Q: How can a binder cover exposed hydrophobic side chains while also satisfying the charged and polar groups around them? That is the problem at this largely helical site on a NIF system FeS cluster assembly NifU C-terminal domain-containing protein from Bacillota.

The target sequence is: MKEKVLKVMEEIIRPQLAKHYGDISLVDVKDNVVYVKLLGACSGCPSARFTIEDVVLASLQNEIPSIEKVELVQEVSSELLDMAKKILRKGE

The starting nanobody is: QLQLVESGGGLVQAGGSMRLSCAASRNIANDILGWHRQAPGKQRELVAKIINKRISYADSVKGRFTISRDNTKNTVYLQMNSLKVEDTAVYYCAAFDVYTWEDYWGQGTQVTVSS

A model of the two together, with the target as the first chain:
Amino acid sequence: MKEKVLKVMEEIIRPQLAKHYGDISLVDVKDNVVYVKLLGACSGCPSARFTIEDVVLASLQNEIPSIEKVELVQEVSSELLDMAKKILRKGE
Amino acid sequence: QLQLVESGGGLVQAGGSMRLSCAASRNIANDILGWHRQAPGKQRELVAKIINKRISYADSVKGRFTISRDNTKNTVYLQMNSLKVEDTAVYYCAAFDVYTWEDYWGQGTQVTVSS
Repeated sequence: MKEKVLKVMEEIIRPQLAKHYGDISLVDVKDNVVYVKLLGACSGCPSARFTIEDVVLASLQNEIPSIEKVELVQEVSSELLDMAKKILRKGE
Repeated sequence: QLQLVESGGGLVQAGGSMRLSCAASRNIANDILGWHRQAPGKQRELVAKIINKRISYADSVKGRFTISRDNTKNTVYLQMNSLKVEDTAVYYCAAFDVYTWEDYWGQGTQVTVSS
């Protein structure tokens, strides 16, 4: 599933977000939920009628029907995550 | 390219029912579909939407309105039951093409609920 999600993001979603000066990255795929992070300045919503979550979900589900939900993730910095990994691996 | 044409609006007494139709000029099976409405002096608001198998409604219409589609006829419906004067508005069909990321509106159809 993760490889198919990345393909849809690269071929359909990212080109469209680039037109609006935005981007998107995949955080994780788990239990048919796709976790993504929005990047850049998405100053105009791609749709005036529907949310970005709706649009990303619909674009993914049309190609991968088993996807149930898209979640926006804003929290984890890569520096904090890398630091936590080093602590866990070296702590013992 | 997508054209949307609403029909079925008109005058109805409060408590009555009405069904709106929206004819699409192409297959809409992969589009995000919805109905919006605009009451006089108010902003346009989402009433109902379909994303693939998922349907959702504005709180003000839950239990009274039903959105559906017939992909063989390229048509979206809004069944409106237990109509209230507050439901008086111009109703607009909406679609979003998930491949081109373009929005489409219909021209609107007037629904007037009289007391």

A: It needs a match in both shape and polarity. All structures and outcomes here come from prediction rather than measurement, so real binding may differ. Numbering is sequential along each chain, with no antibody scheme, and every change is in the binder.

Q: What does W101F do? In CDR3, Trp101 lies against target Ile13, Gln16, Leu17, Pro46, Ile52 and Val55, and hydrogen-bonds to Ser59.

A: It is computed to be neutral, so the parent sequence, the best design so far, stays. Phenylalanine loses target Ile52 and Ser59 but keeps the rest, apparently enough in this setting.

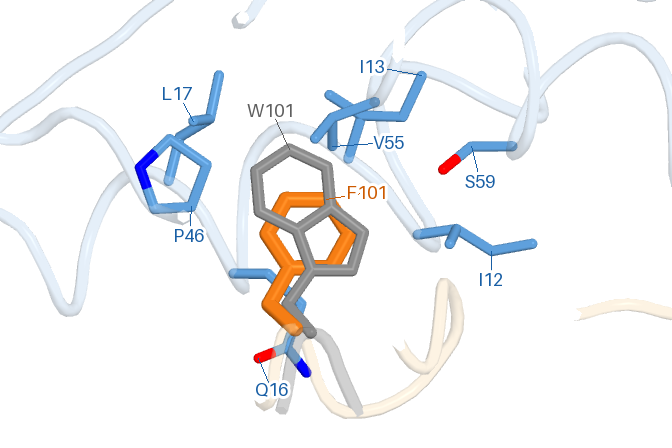
W101F is shown with the old side chain gray, the new one orange, and target residues, including Leu17, Val55 and Ser59, blue. Here and below, any dashes link polar atoms that lie close in one sampled model; the discussion ignores those that don't recur across predictions.

Q: And I32L with D103E? Ile32 in CDR1 touches target Phe50, Asp54, Val55 and Ala58, while Asp103 in CDR3 meets target Ser47 and Arg49.

A: This variant also comes out neutral and is set aside. Leucine has the same partners, and glutamate keeps a hydrogen bond to target Ser47 while leaving Arg49. Conserved chemistry may explain the tolerance.

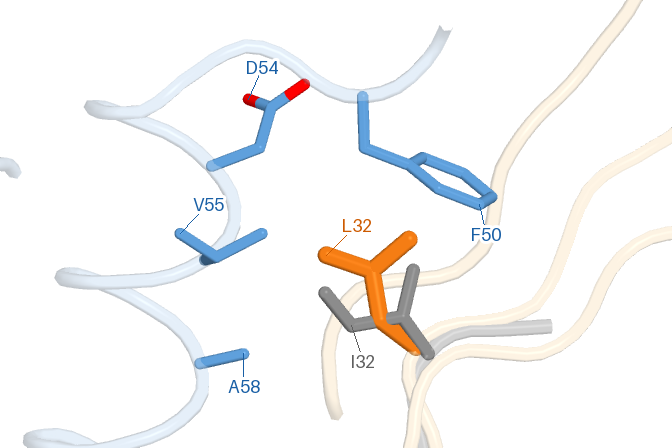
I32L is shown beside target Phe50, Asp54, Val55 and Ala58.

Q: What about I51H with F96M? Ile51 in CDR2 contacts target Asp54 and Ala58, and Phe96 in CDR3 contacts target Ser47, Phe50 and Val55.

A: The prediction is essentially unchanged, and neither is kept. Methionine covers the same residues. Histidine trades target Asp54 for hydrogen bonds to Gln61 and Asn62, but binder Asn52 loses its bond to Gln61, so gains and losses may cancel.

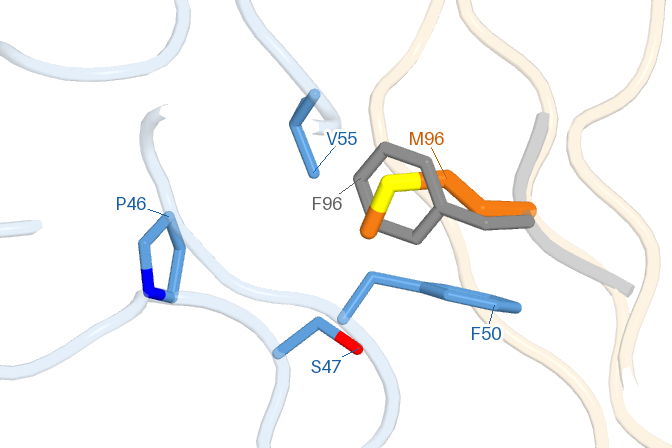
F96M is shown with target Pro46, Ser47, Phe50 and Val55.

Q: Asn30 in CDR1 rests against target Asn62 and makes a backbone hydrogen bond to it. How does N30K fare?

A: It is computed to be favorable and enters the parent sequence. Lysine makes the same contacts, so these don't explain the gain. Shifts elsewhere might contribute: binder Asp103 forms a salt bridge with target Arg49, and binder Trp101 exchanges target Ile13 for His20.

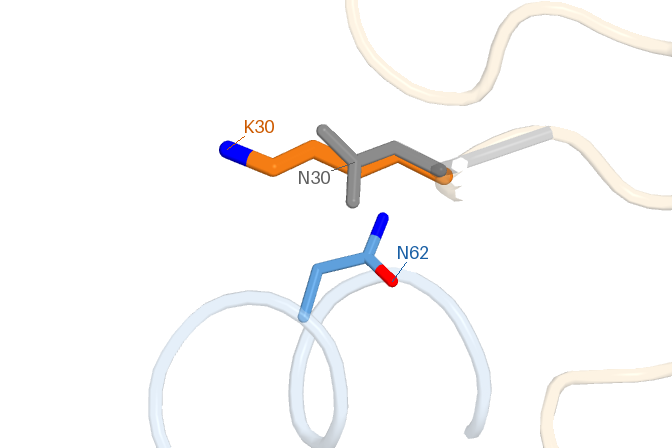
N30K is shown next to target Asn62.

Q: What of I51V with D103H, altering the isoleucine on target Asp54 and Ala58 and the aspartate in that salt bridge?

A: The pair is computed to be favorable, and both carry forward. Valine adds target Leu57, while histidine gives up the bridge and only grazes target Phe50. Valine may fit better, or the aspartate may have been costly to strip of water; their shares can't be separated.

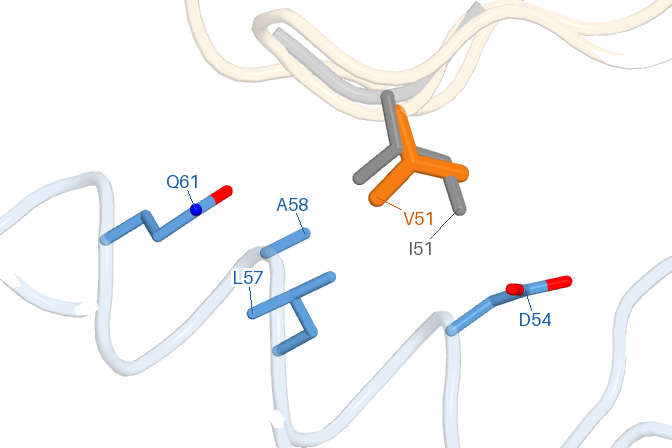
I51V is shown with target Asp54, Leu57, Ala58 and Gln61.

Q: And K30T with V51H? Lys30 sits on target Asn62, and Val51 on target Asp54, Leu57 and Ala58.

A: This is computed to be unfavorable, so the parent sequence stands. Threonine preserves lysine's contacts. Histidine leaves target Asp54 and Leu57 to bond with Gln61 and Asn62, perhaps competing with binder Asn52, which loses hold of Gln61.

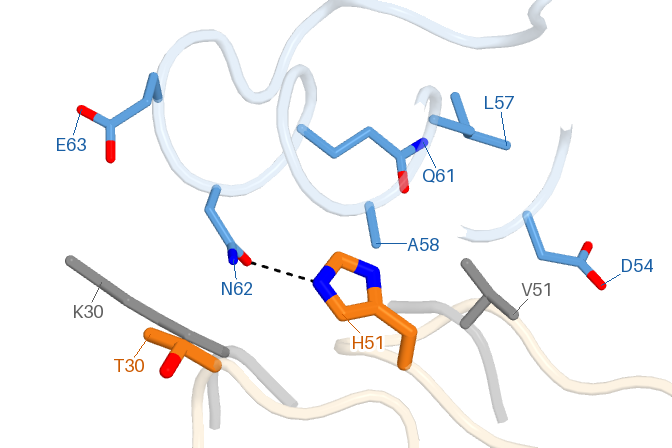
V51H and K30T are shown near target Asp54, Leu57, Gln61 and Asn62.

Q: Trp101 now touches target Gln16, Leu17, His20, Cys45, Pro46, Ile52 and Val55. What happens with W101E?

A: The change is computed to be strongly unfavorable and is dropped. Glutamate retains only target Gln16 and adds a salt bridge to Lys19, probably poor compensation for uncovering a hydrophobic patch.

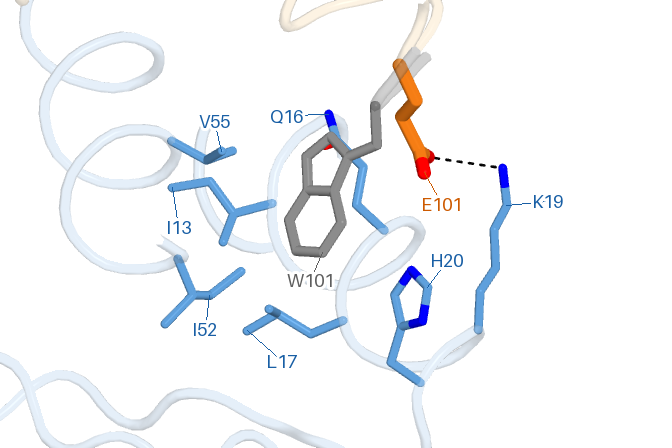
W101E is shown among target Gln16, Leu17, Lys19, Ile52 and Val55.

Q: Suppose that tryptophan takes W101F, alongside H103D at the histidine skimming target Phe50?

A: Computed to be unfavorable, this variant is not kept. Aspartate restores the bridge to target Arg49, while phenylalanine gains target Ile13 but loses His20, Cys45 and Ile52. W101F alone is neutral in the starting design, which hints at the aspartate, though the background differs.

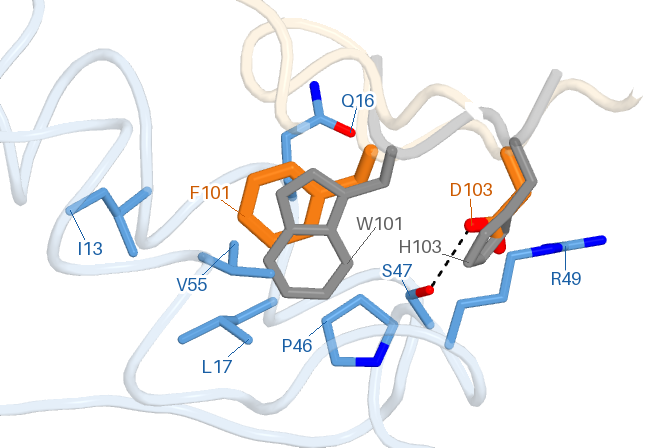
W101F and H103D are shown with target Leu17, Pro46, Ser47 and Arg49.

Q: What about Y99W? Tyr99 in CDR3 leans on target Ile12, makes a backbone hydrogen bond to Gln16, and also bonds to Asn62 and Glu63.

A: It is computed to be strongly unfavorable, so tyrosine stays. Tryptophan keeps target Ile12 and Gln16 but loses the bonds to Asn62 and Glu63, suggesting that the tyrosine hydroxyl matters.

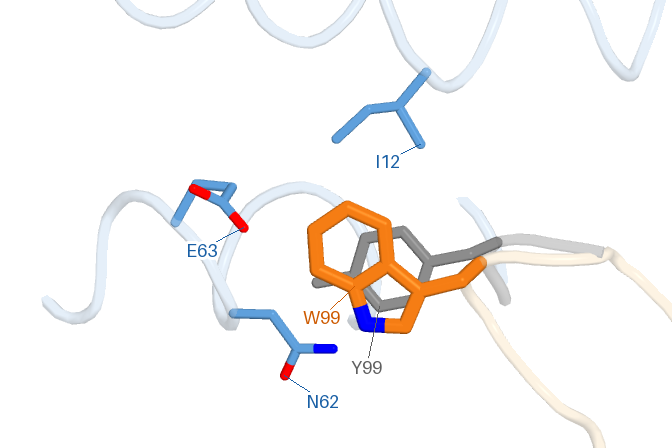
Y99W is shown beside target Ile12, Asn62 and Glu63.

Q: And V51L with F96L? Val51 meets target Asp54, Leu57 and Ala58, and Phe96 now meets target Pro46, Phe50 and Val55.

A: Together they are computed to be highly unfavorable and are discarded. Leu51 keeps its partners, Leu96 loses target Pro46, and binder Lys30 loses its backbone bond to target Asn62. The altered shapes may seat the nanobody less well.

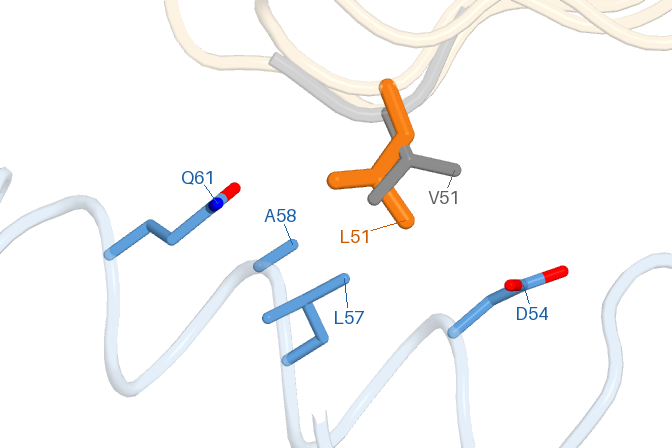
V51L is shown against target Asp54, Leu57, Ala58 and Gln61.

Q: How about N52T with Y99V? Asn52 in CDR2 bonds to target Gln61, and Tyr99 engages target Ile12, Gln16, Asn62 and Glu63.

A: The computed effect is strongly unfavorable, and neither is retained. Threonine keeps its bond and adds target Ala58. Valine makes only glancing contacts, so losing tyrosine's hydrogen bonds is the likelier cause.

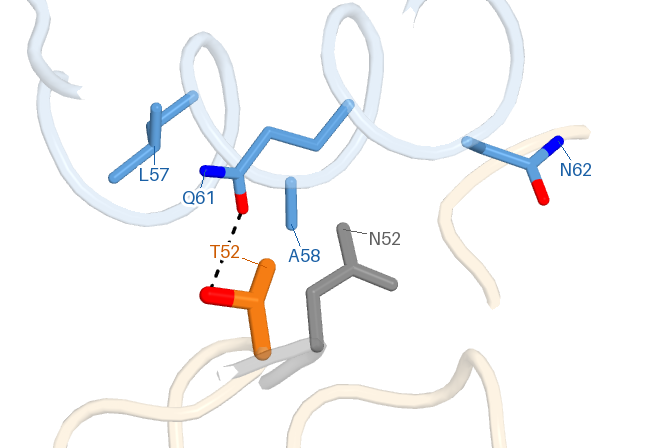
N52T is shown with target Leu57, Ala58, Gln61 and Asn62.

Q: What if that tyrosine takes Y99L, with F96Y at the ring on target Pro46, Phe50 and Val55?

A: This too is computed to be strongly unfavorable and is dropped. Tyr96 has the same neighbors, but Leu99 holds only the backbone bond to target Gln16. That loss is a plausible cause, though a new hydroxyl at 96 could also cost something.

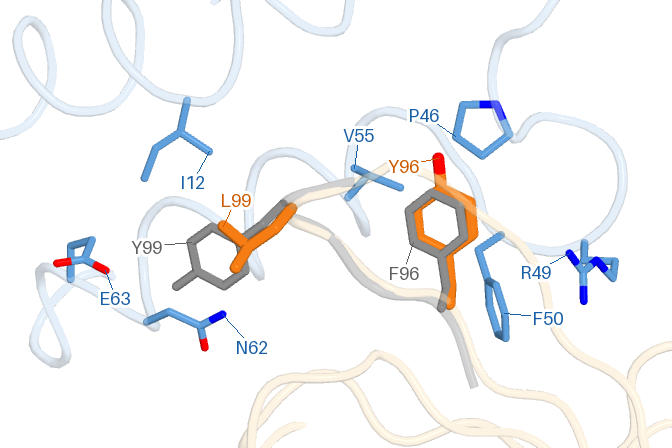
Y99L and F96Y are shown with target Ile12, Phe50, Val55 and Glu63.

Q: Neither Ala29 in CDR1 nor Lys53 in CDR2 touches the target consistently. What do A29S and K53R do?

A: They are computed to be favorable, and both join the parent sequence. Ser29 still has no regular partner, but Arg53 hydrogen-bonds to the backbone of target Pro65 and Ile67 and forms a salt bridge with Glu68. Its broad guanidinium group plausibly anchors this loop, although neither change is tested alone.

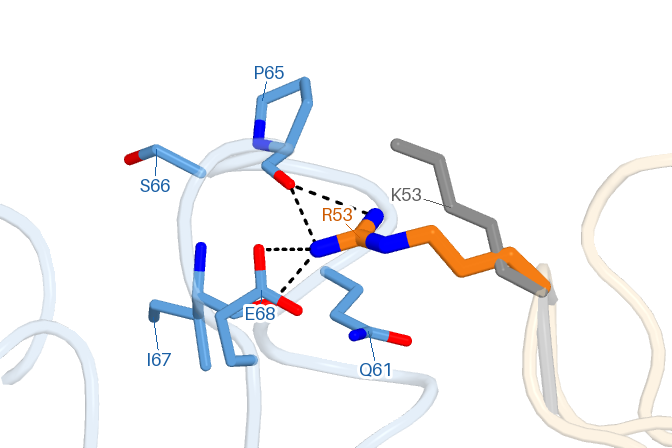
K53R is shown near target Pro65, Ser66, Ile67 and Glu68.

Q: And I32M with T100H? Ile32 covers target Phe50, Asp54, Val55 and Ala58, while Thr100 in CDR3 just brushes target Gln16.

A: The variant is computed to be unfavorable and is left behind. The contacts stay the same and offer no explanation.

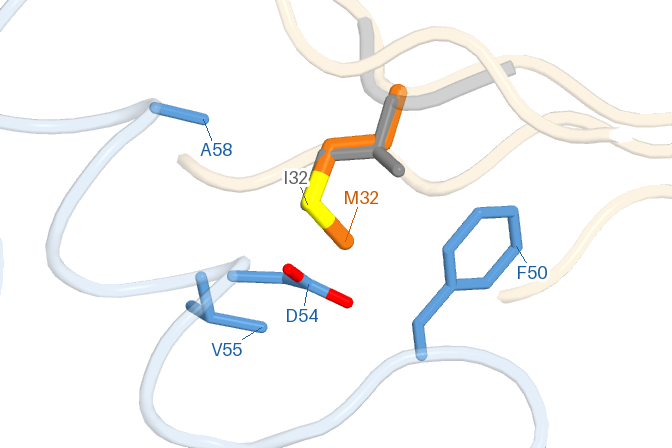
I32M is shown with target Phe50, Asp54, Val55 and Ala58.

Q: What about V51I with W101F? Val51 lies on target Asp54, Leu57 and Ala58, and Trp101 on target Gln16, Leu17, His20, Ile52 and Val55.

A: They are computed to be unfavorable, leaving the parent sequence intact. Isoleucine adds bulk without new partners, and phenylalanine swaps target His20 and Ile52 for Pro46. Either could be responsible.

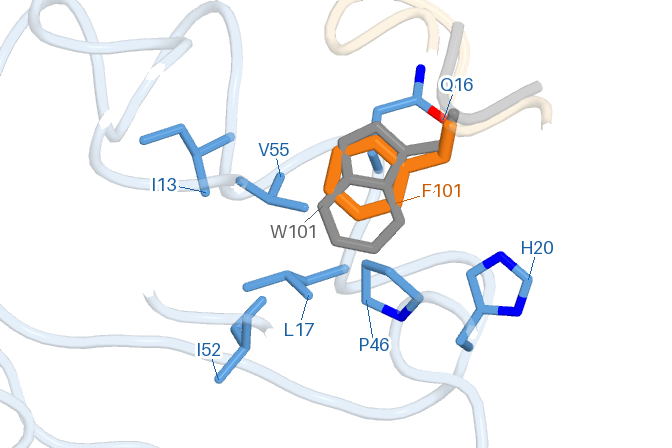
W101F is shown among target Leu17, His20, Pro46 and Ile52.

Q: And V51I with I32L, where both existing side chains share target Asp54 and Ala58?

A: That combination is computed to be strongly unfavorable and is not adopted. Both positions keep their partners, yet binder Lys30 and Asn52 lose hydrogen bonds to target Asn62 and Gln61, respectively. Reshaping two residues on one patch may disturb the polar contacts nearby.

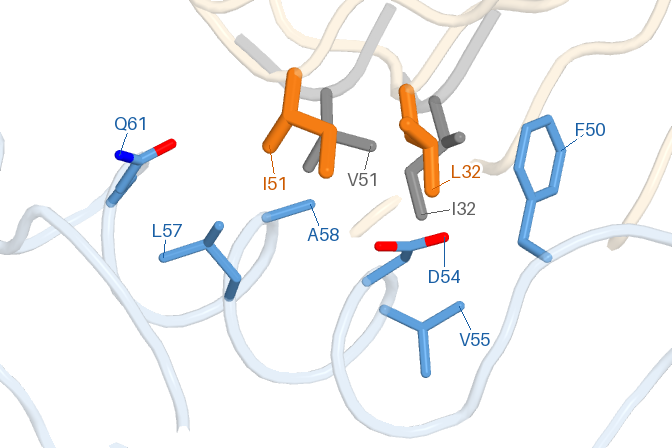
I32L and V51I are shown against target Phe50, Asp54, Leu57 and Ala58.

Q: How does R54S with Y99L fare? Arg54 in CDR2 skirts target Leu57, Glu68 and Lys69, and Tyr99 now engages target Ile12, Gln16 and Glu63.

A: It is computed to be highly unfavorable, so both are dropped. Serine only brushes target Leu57, and leucine keeps target Ile12 and Gln16 but cannot bond to Glu63. The missing hydroxyl is again suspect, though the lost charge may contribute.

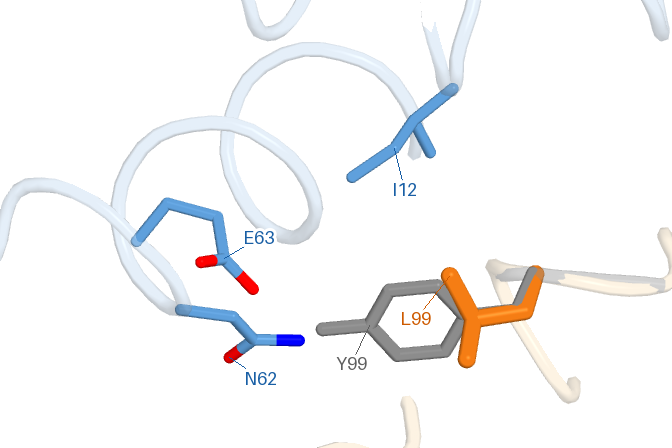
Y99L is shown beside target Ile12, Asn62 and Glu63.

Q: What of K49R with R53L? Lys49 in CDR2 touches target Phe50 and forms a salt bridge with Asp54, while Arg53 holds target Pro65, Ile67 and Glu68.

A: The pair is computed to be unfavorable and is not kept. Arg49 of the binder preserves lysine's contacts and adds a bond to the backbone of target Arg49. Leu53 lets go of the loop, which probably outweighs that gain.

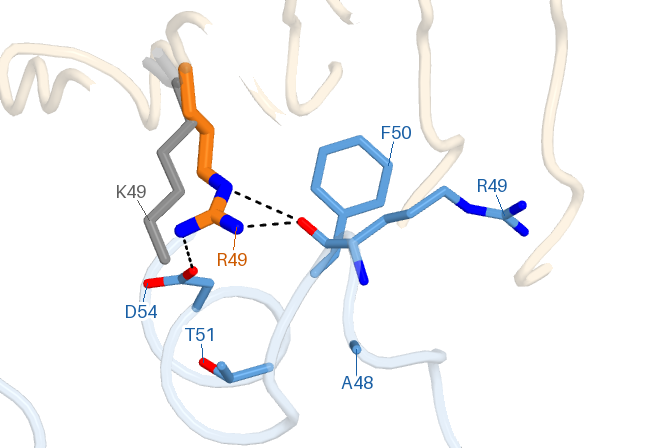
Binder K49R is shown with target Arg49, Phe50 and Asp54.

Q: Which design is best overall?

A: The one carrying A29S, N30K, I51V, K53R and D103H. It is computed to be far more favorable than the start, with a confidently predicted interface.

Its sequence is: QLQLVESGGGLVQAGGSMRLSCAASRNISKDILGWHRQAPGKQRELVAKIVNRRISYADSVKGRFTISRDNTKNTVYLQMNSLKVEDTAVYYCAAFDVYTWEHYWGQGTQVTVSS

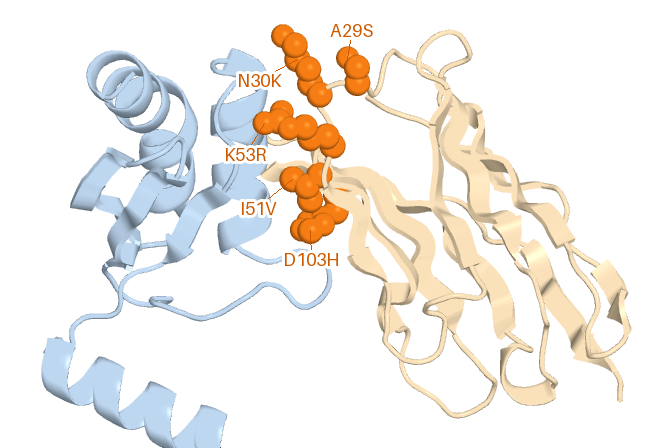
The whole final complex has the target pale blue and the binder pale orange, with side chains that differ from the start as orange spheres.

Q: So what does this target want from a binder?

A: The predictions favor a closely fitted hydrophobic center: binder Ile32 and Phe96 on target Phe50 and Val55, a compact Val51 on target Leu57 and Ala58, and a large aromatic at 101, preferably tryptophan, over target Leu17 and Ile52.

Around it they favor well-placed polar groups: Tyr99 bonding to target Glu63, Asn52 to target Gln61, Lys49 pairing with target Asp54, and Arg53 reaching the target loop around Glu68. Lysine is preferred at binder position 30 for unclear reasons, and a salt bridge from position 103 appears dispensable.

They argue against an acid at 101, against replacing Tyr99, and against assuming that similar hydrophobic side chains are interchangeable, since paired swaps can be costly even when those residues keep all their partners.